Mutations in a minibinder against a Lachnospiraceae DUF4303 domain-containing protein

Target sequence: MEQFFLGLQPDIEKAVRHAMEKIRREIGKEHIYSAALVTDSDCITLFLAVNTEEALAKRDKADRTPERLAELQKYWPKELVDQVADGSFSLSRYVPDEWDYSDGTDSELNQISNQLYDQEATLSDADDDIYDEVHEQFQTWTGFFNG

Starting binder, the first template: SLPNPFEVDGEEYEILSEIEDPDGDSEVRARNKKEKDKYLVVIKANGKYYPIKSDKVAYPIPTEQLNKLLQ

Predicted starting complex, target first:
Amino acid sequence: MEQFFLGLQPDIEKAVRHAMEKIRREIGKEHIYSAALVTDSDCITLFLAVNTEEALAKRDKADRTPERLAELQKYWPKELVDQVADGSFSLSRYVPDEWDYSDGTDSELNQISNQLYDQEATLSDADDDIYDEVHEQFQTWTGFFNG
Amino acid sequence: SLPNPFEVDGEEYEILSEIEDPDGDSEVRARNKKEKDKYLVVIKANGKYYPIKSDKVAYPIPTEQLNKLLQ
């Protein structure tokens, strides 16, 4: 396990900086309010998601159309749909996989996750906890928990 | 605050991340303990919690670290 994660934190740091540089060229003058590392349960993918207040406003406006609200009501409780309609709840602000800006599948971040996934396949079928440890590495890089 | 783990619809979820914005709203991302590809996002706003299901796991970058990236 120790060799499995050797050098991972610096590699993530470099990959995030390169991803942000590329994404900022797309964003231009828009105002970034948040960014996140995004993965899946098996850590097969890893990407940087970024959003801006301008992009969020467009998404929130699109989510308040009658057509969109009718669609939401098929799957979501009425109380949530009413909150989307009156602007007190956003479907996008806190959901990074809905954000408009992200790096591509050929990015350094996605190469990191692909390499970790390939290495996991060589470790043994009996190590079911490896995904928890990979998630922990991604979470540790963000510094989200200060404990 | 949510206990860890917490229960939704009879299923336990362990908290993966939590971030509070300056307005006091927060985003909690959690993973189902039995179905490792099943995720929730829980939004706390105005004293209420709103679970939203997602197949993705996100680790928000804290504002201080984000500002360093943007310099």

Every structure and every effect on binding here is a computed prediction, not a measurement.

1. Y39L seems not to matter for predicted binding. In binder strand 4, Y39 lies against target S41 and hydrogen bonds to target H135. The shorter leucine keeps no steady contact and the pose shifts, yet without apparent cost, so the tyrosine stays.

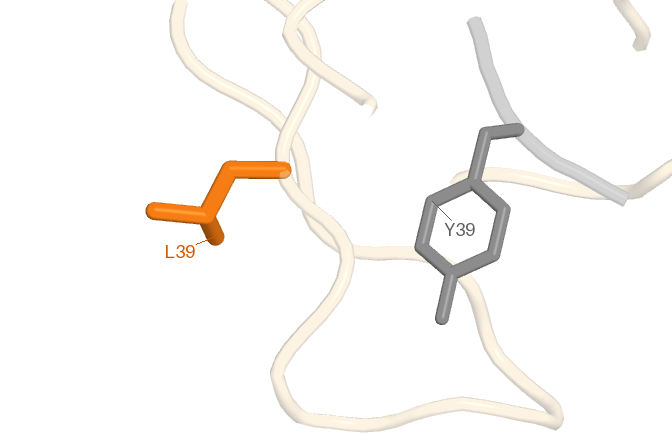
Y39L with the old binder overlaid on the new pose, the old side chain gray and the new one orange; target residues, blue in these close-ups, are too distant to be drawn. Only one of the repeated predictions is pictured each time, with dashes for its possible hydrogen bonds; the text counts only contacts that most of the models share.

2. Y39F likely leaves complex formation unaffected in the model. Phenylalanine rests on target S41 and H135 but lacks the hydroxyl for the hydrogen bond, and binder Y59 stops packing against H135. As with leucine, that bond looks dispensable, and the template is unchanged.

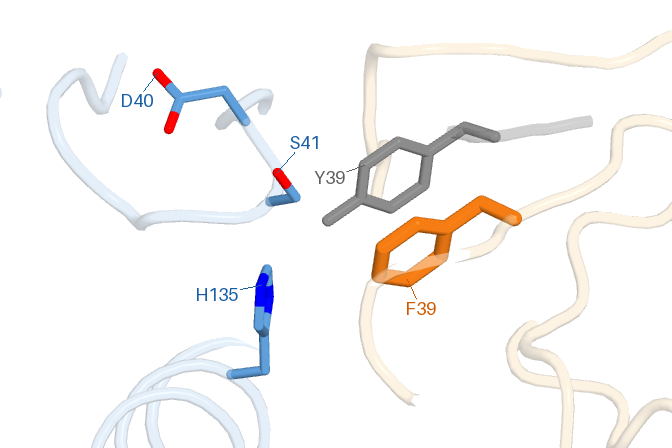
Y39F beside target D40, S41 and H135.

3. D21L is probably neutral for predicted binding. The strand 2 aspartate only grazes target Y94, whereas leucine packs against it. A hydrocarbon side chain suits an aromatic neighbor, but the added contact brings no evident gain and is not kept.

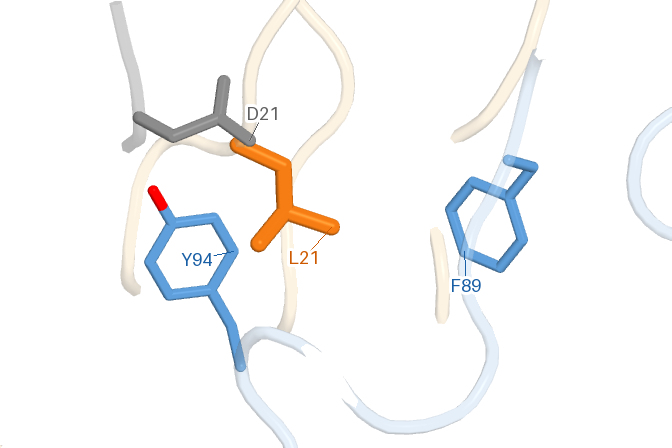
D21L near target F89 and Y94, with the old binder overlaid on the new pose.

4. S54Y/Y59L seems to hurt predicted binding and is dropped. S54, in a loop, hardly reaches target D97. Y59, in strand 6, pairs its backbone with target L37, hydrogen bonds to H135 and lies across the target's helical H135, F138, Q139 and T142. The variant cannot be placed reliably, so its contacts are unknown. Losing that broad aromatic surface is a plausible cause, but so is the new bulk at 54.

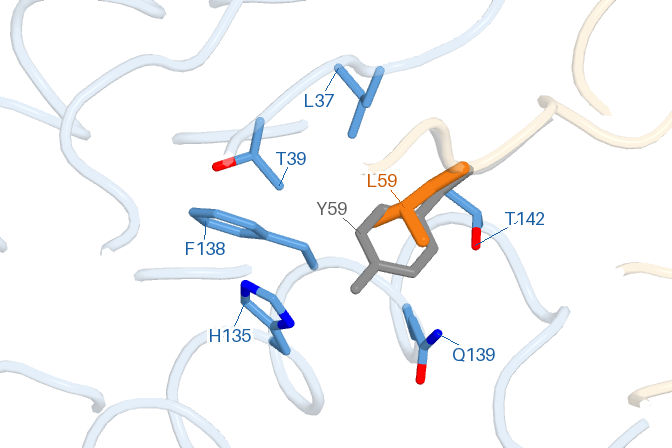
Y59L with target L37, T39, H135, F138, Q139 and T142.

5. L66F likely disfavors the modelled complex and is also dropped. L66, on the binder's helix, sits against target I32 and S34. With phenylalanine, no dependable pose emerges. Both side chains are hydrophobic, so I suspect the larger, rigid ring does not fit.

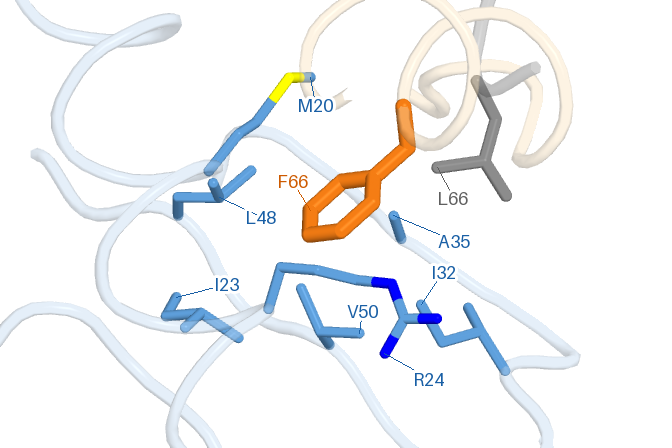
L66F among target M20, I23, R24, I32, A35 and L48.

6. I15F is probably a neutral change, going by the prediction. Neither isoleucine nor phenylalanine at this strand 2 position holds a steady contact with the target, so the ring has little to contribute. The template keeps I15.

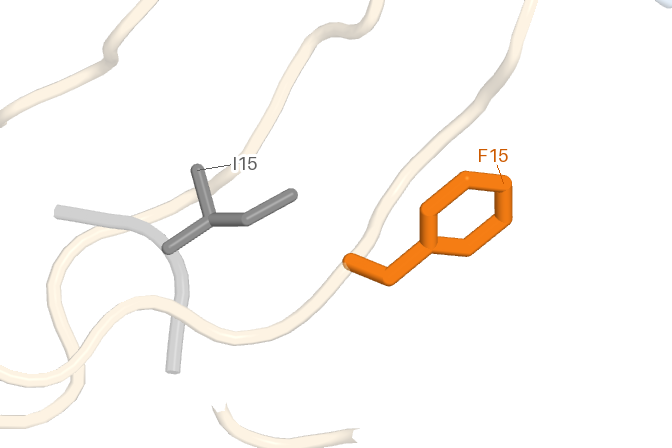
I15F with the old binder overlaid on the new pose and no target residue near enough to draw.

7. R29W seems to help predicted binding greatly and becomes the template. The strand 3 arginine only brushes target V95 and P96, while tryptophan packs against P96. Binder L16, R31 and Y39 also gain packing against target H135. A flat indole is a good partner for a proline ring, and it may seat this face of the binder's sheet more snugly than a flexible, charged chain does.

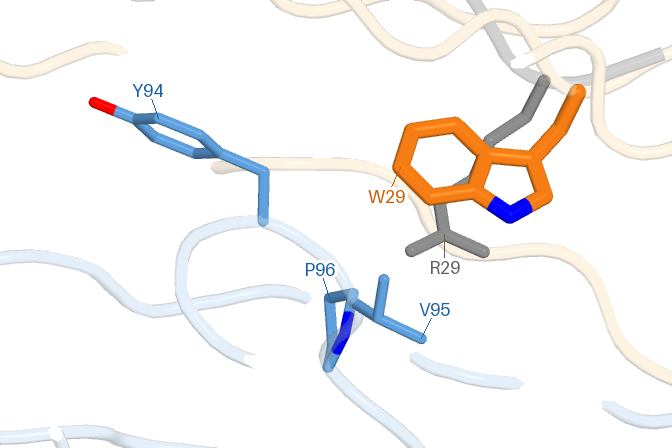
R29W next to target Y94, V95 and P96.

8. I43N likely disfavors complex formation, with a large predicted loss. From strand 4, I43 contacts a hydrophobic patch made of target W76, L80 and F89, and asparagine makes no lasting contact. Binder W29, Y50 and I52 find new packing nearby, but L16 leaves target H135, D21 leaves target Y94, and R31 loses its salt bridge to target D132. A polar amide appears to be a poor cover for this patch, and I43 stays.

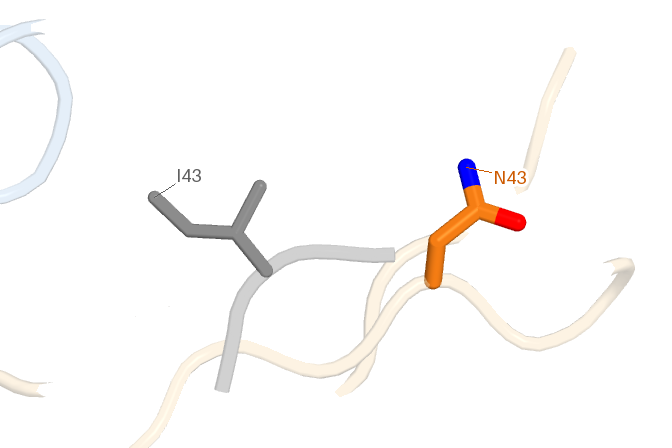
I43N with the old binder overlaid on the new pose and no target residue within drawing range.

9. A58S is probably a much worse binder, as modelled, and is discarded. Alanine and serine both touch target P96 from strand 6, so the local contact does not explain the loss. Elsewhere, binder Y39 and D55 lose hydrogen bonds to the backbone of target S41, and R31 comes off target H135. One reading is that a hydroxyl is hard to satisfy in this tight spot and disturbs the neighboring strand pairing.

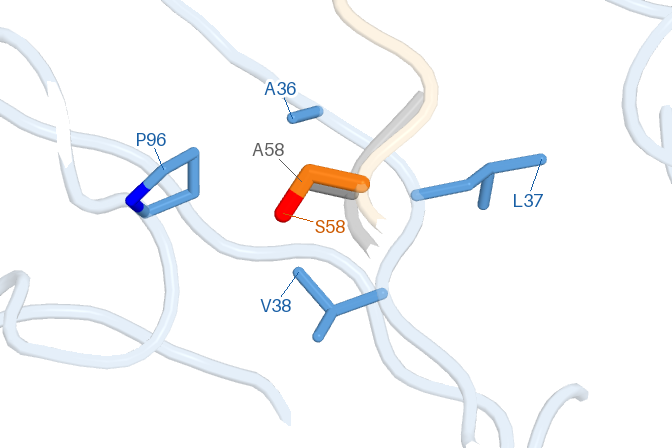
A58S with target A36, L37, V38 and P96.

10. E18M/E27S seems to help predicted binding by a wide margin and becomes the template. In strand 2, E18 has no steady partner, whereas methionine packs against target F144. In strand 3, serine keeps the glutamate's contact with target Y94 and adds a hydrogen bond to its backbone. Binder I19 now reaches target P96, D21 hydrogen bonds to target Y94, and D25 meets target F89. Removing acidic side chains beside aromatic surfaces may allow a closer approach, but neither mutation can be credited alone.

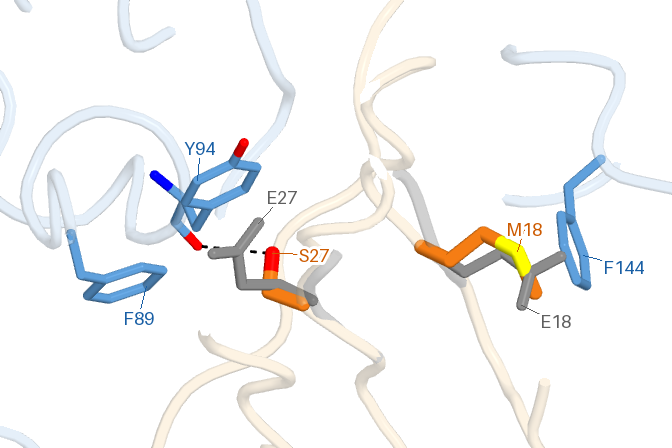
E18M and E27S with target F89, Y94 and F144.

11. Y50R likely leaves the modelled association unaffected. The strand 5 tyrosine lies on target P77, E79 and L80 and hydrogen bonds to Q83. Arginine keeps the L80 contact and the Q83 bond, gives up P77 and forms a salt bridge with E79. Binder N46 loses its hydrogen bonds to target Q83 and S88. The exchange looks even, and Y50 remains.

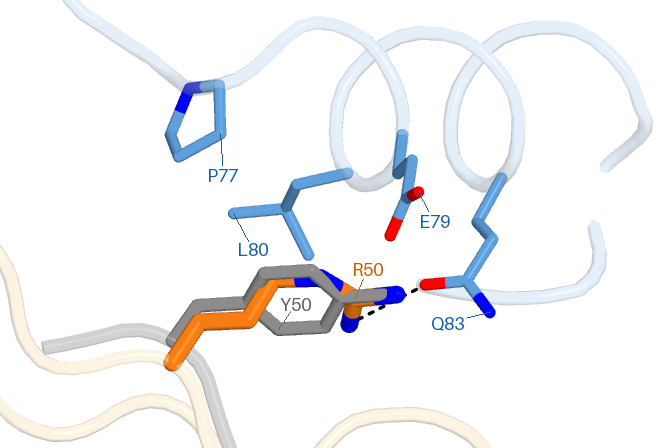
Y50R facing target P77, E79, L80 and Q83.

12. M18R is probably neutral in the computed complex. Arginine packs against target F144 as methionine does, although binder I15 loses its own contact there. A long side chain seems to serve even with a positive tip. M18 is retained.

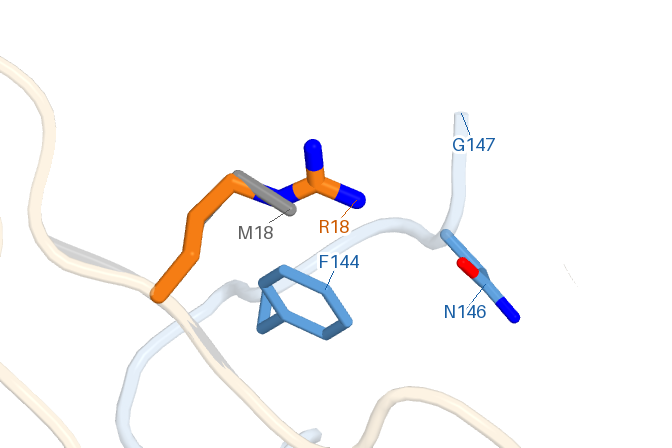
M18R near target F144, N146 and G147.

13. I43F/K56E seems not to matter for predicted binding and is not adopted. Phenylalanine keeps the isoleucine's contacts with target W76, L80 and F89 and extends to Y94 and V95, while binder V41 leaves W76. In strand 6, K56 lies against target V38, D40 and D97; glutamate loses D40 and puts a like charge beside D97. Extra packing may offset repulsion, or both mutations may simply be mild.

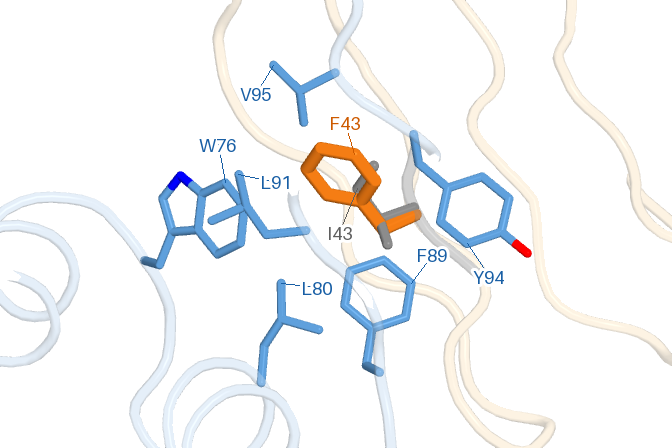
I43F among target W76, L80, F89, Y94 and V95.

14. R31K/Y50K likely disfavors complex formation strongly in the model and is discarded. R31, in strand 3, forms salt bridges with target D129 and D132, and lysine keeps only the latter. K50 touches target W76 and P77 but loses the tyrosine's contacts with E79, L80 and Q83. Binder I19 and D25 also come away from target P96 and F89. Since arginine is tolerated at 50, positive charge alone is an unlikely culprit there. Losing L80 and Q83 may matter, but the mutations are not tested separately.

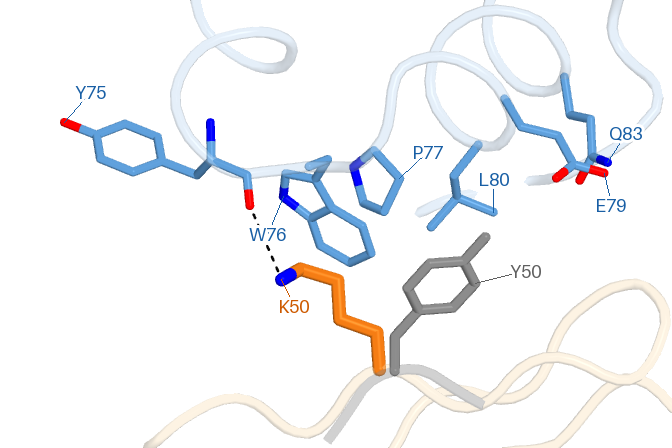
Y50K with target W76, P77, E79, L80 and Q83.

15. I19T/Y50R is probably a neutral change for modelled binding, so the template stands. In strand 2, I19 packs against target Y94 and P96, whereas threonine just skims Y94, and binder D21 loses its hold on Y94 too. R50 again engages target E79, L80 and Q83. Because Y50R alone is neutral, the isoleucine's packing appears expendable.

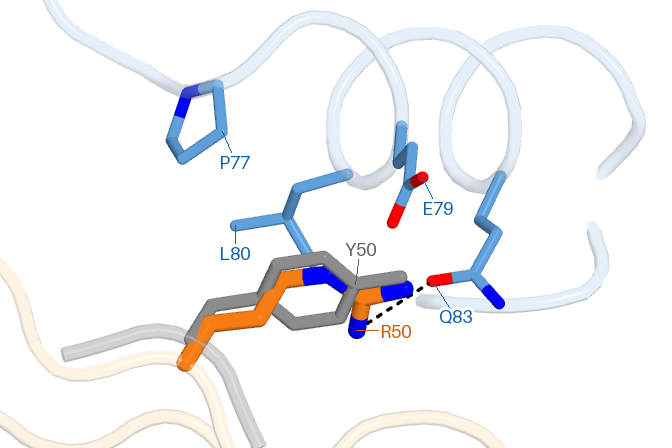
Y50R, in the I19T/Y50R variant, with target P77, E79, L80 and Q83.

16. R31N seems not to matter for predicted binding and is not kept. Asparagine gives up the salt bridges to target D129 and D132 and only brushes H135, while binder K36 and D37 gain contact with target Y131. Those bridges therefore look optional, which points to Y50K, or the combination, as the likelier problem in variant 14.

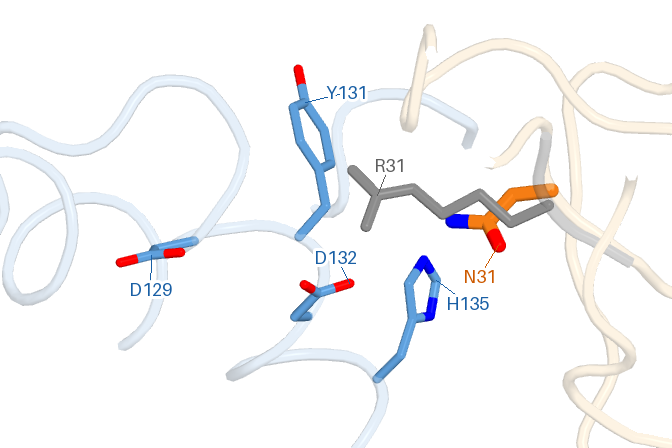
R31N near target D129, Y131, D132 and H135.

17. L69V likely leaves complex formation unaffected, as computed. On the binder's helix, L69 rests against target V16 and R17. Valine keeps both and adds M20, while binder L66 slips off target I32. A smaller aliphatic side chain appears to fit without advantage, so L69 stays.

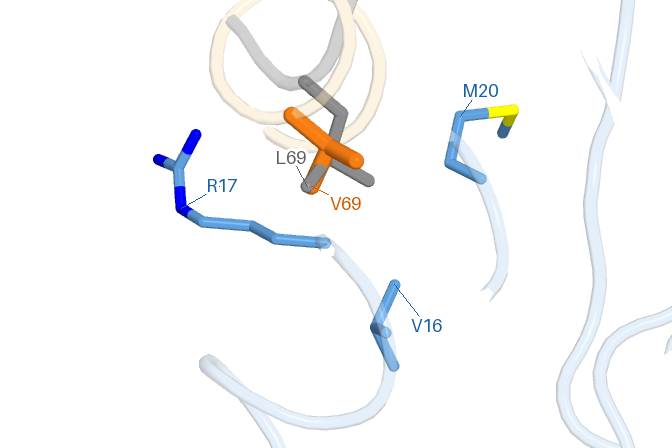
L69V against target V16, R17 and M20.

The best design is variant 10, carrying E18M/E27S/R29W. It is predicted to bind far better than the starting binder, with a confidently modelled interface.

Final sequence: SLPNPFEVDGEEYEILSMIEDPDGDSSVWARNKKEKDKYLVVIKANGKYYPIKSDKVAYPIPTEQLNKLLQ

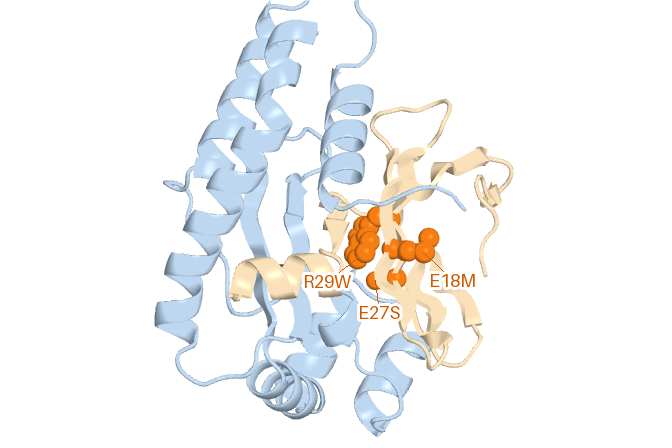
The final complex, with the target pale blue, the binder pale orange and the side chains that differ from the start as orange spheres.

The predictions favor a binder whose strand 6 pairs with the target's edge strand, through backbone hydrogen bonds from binder D55, V57, Y59 and I61 to target S41, T39, L37 and A35. Around that pairing they favor nonpolar packing: tryptophan at 29 and alanine at 58 against target P96, isoleucine or perhaps phenylalanine at 43 on target W76, L80 and F89, and leucine at 66 against target I32 and S34. Serine at 27, bonded to the backbone of target Y94, is favored together with a long side chain at 18 on target F144. Position 50 takes tyrosine or arginine, both reaching target L80 and Q83, and tyrosine remains the safer choice at 59.

Positions 15, 19, 21, 39 and 69 tolerate the substitutions tried, and 31 accepts asparagine, so an added contact or salt bridge is not in itself a predicted gain. The changes to avoid are polar side chains at 43 and 58, an aromatic ring at 66, and the pairs S54Y/Y59L and R31K/Y50K.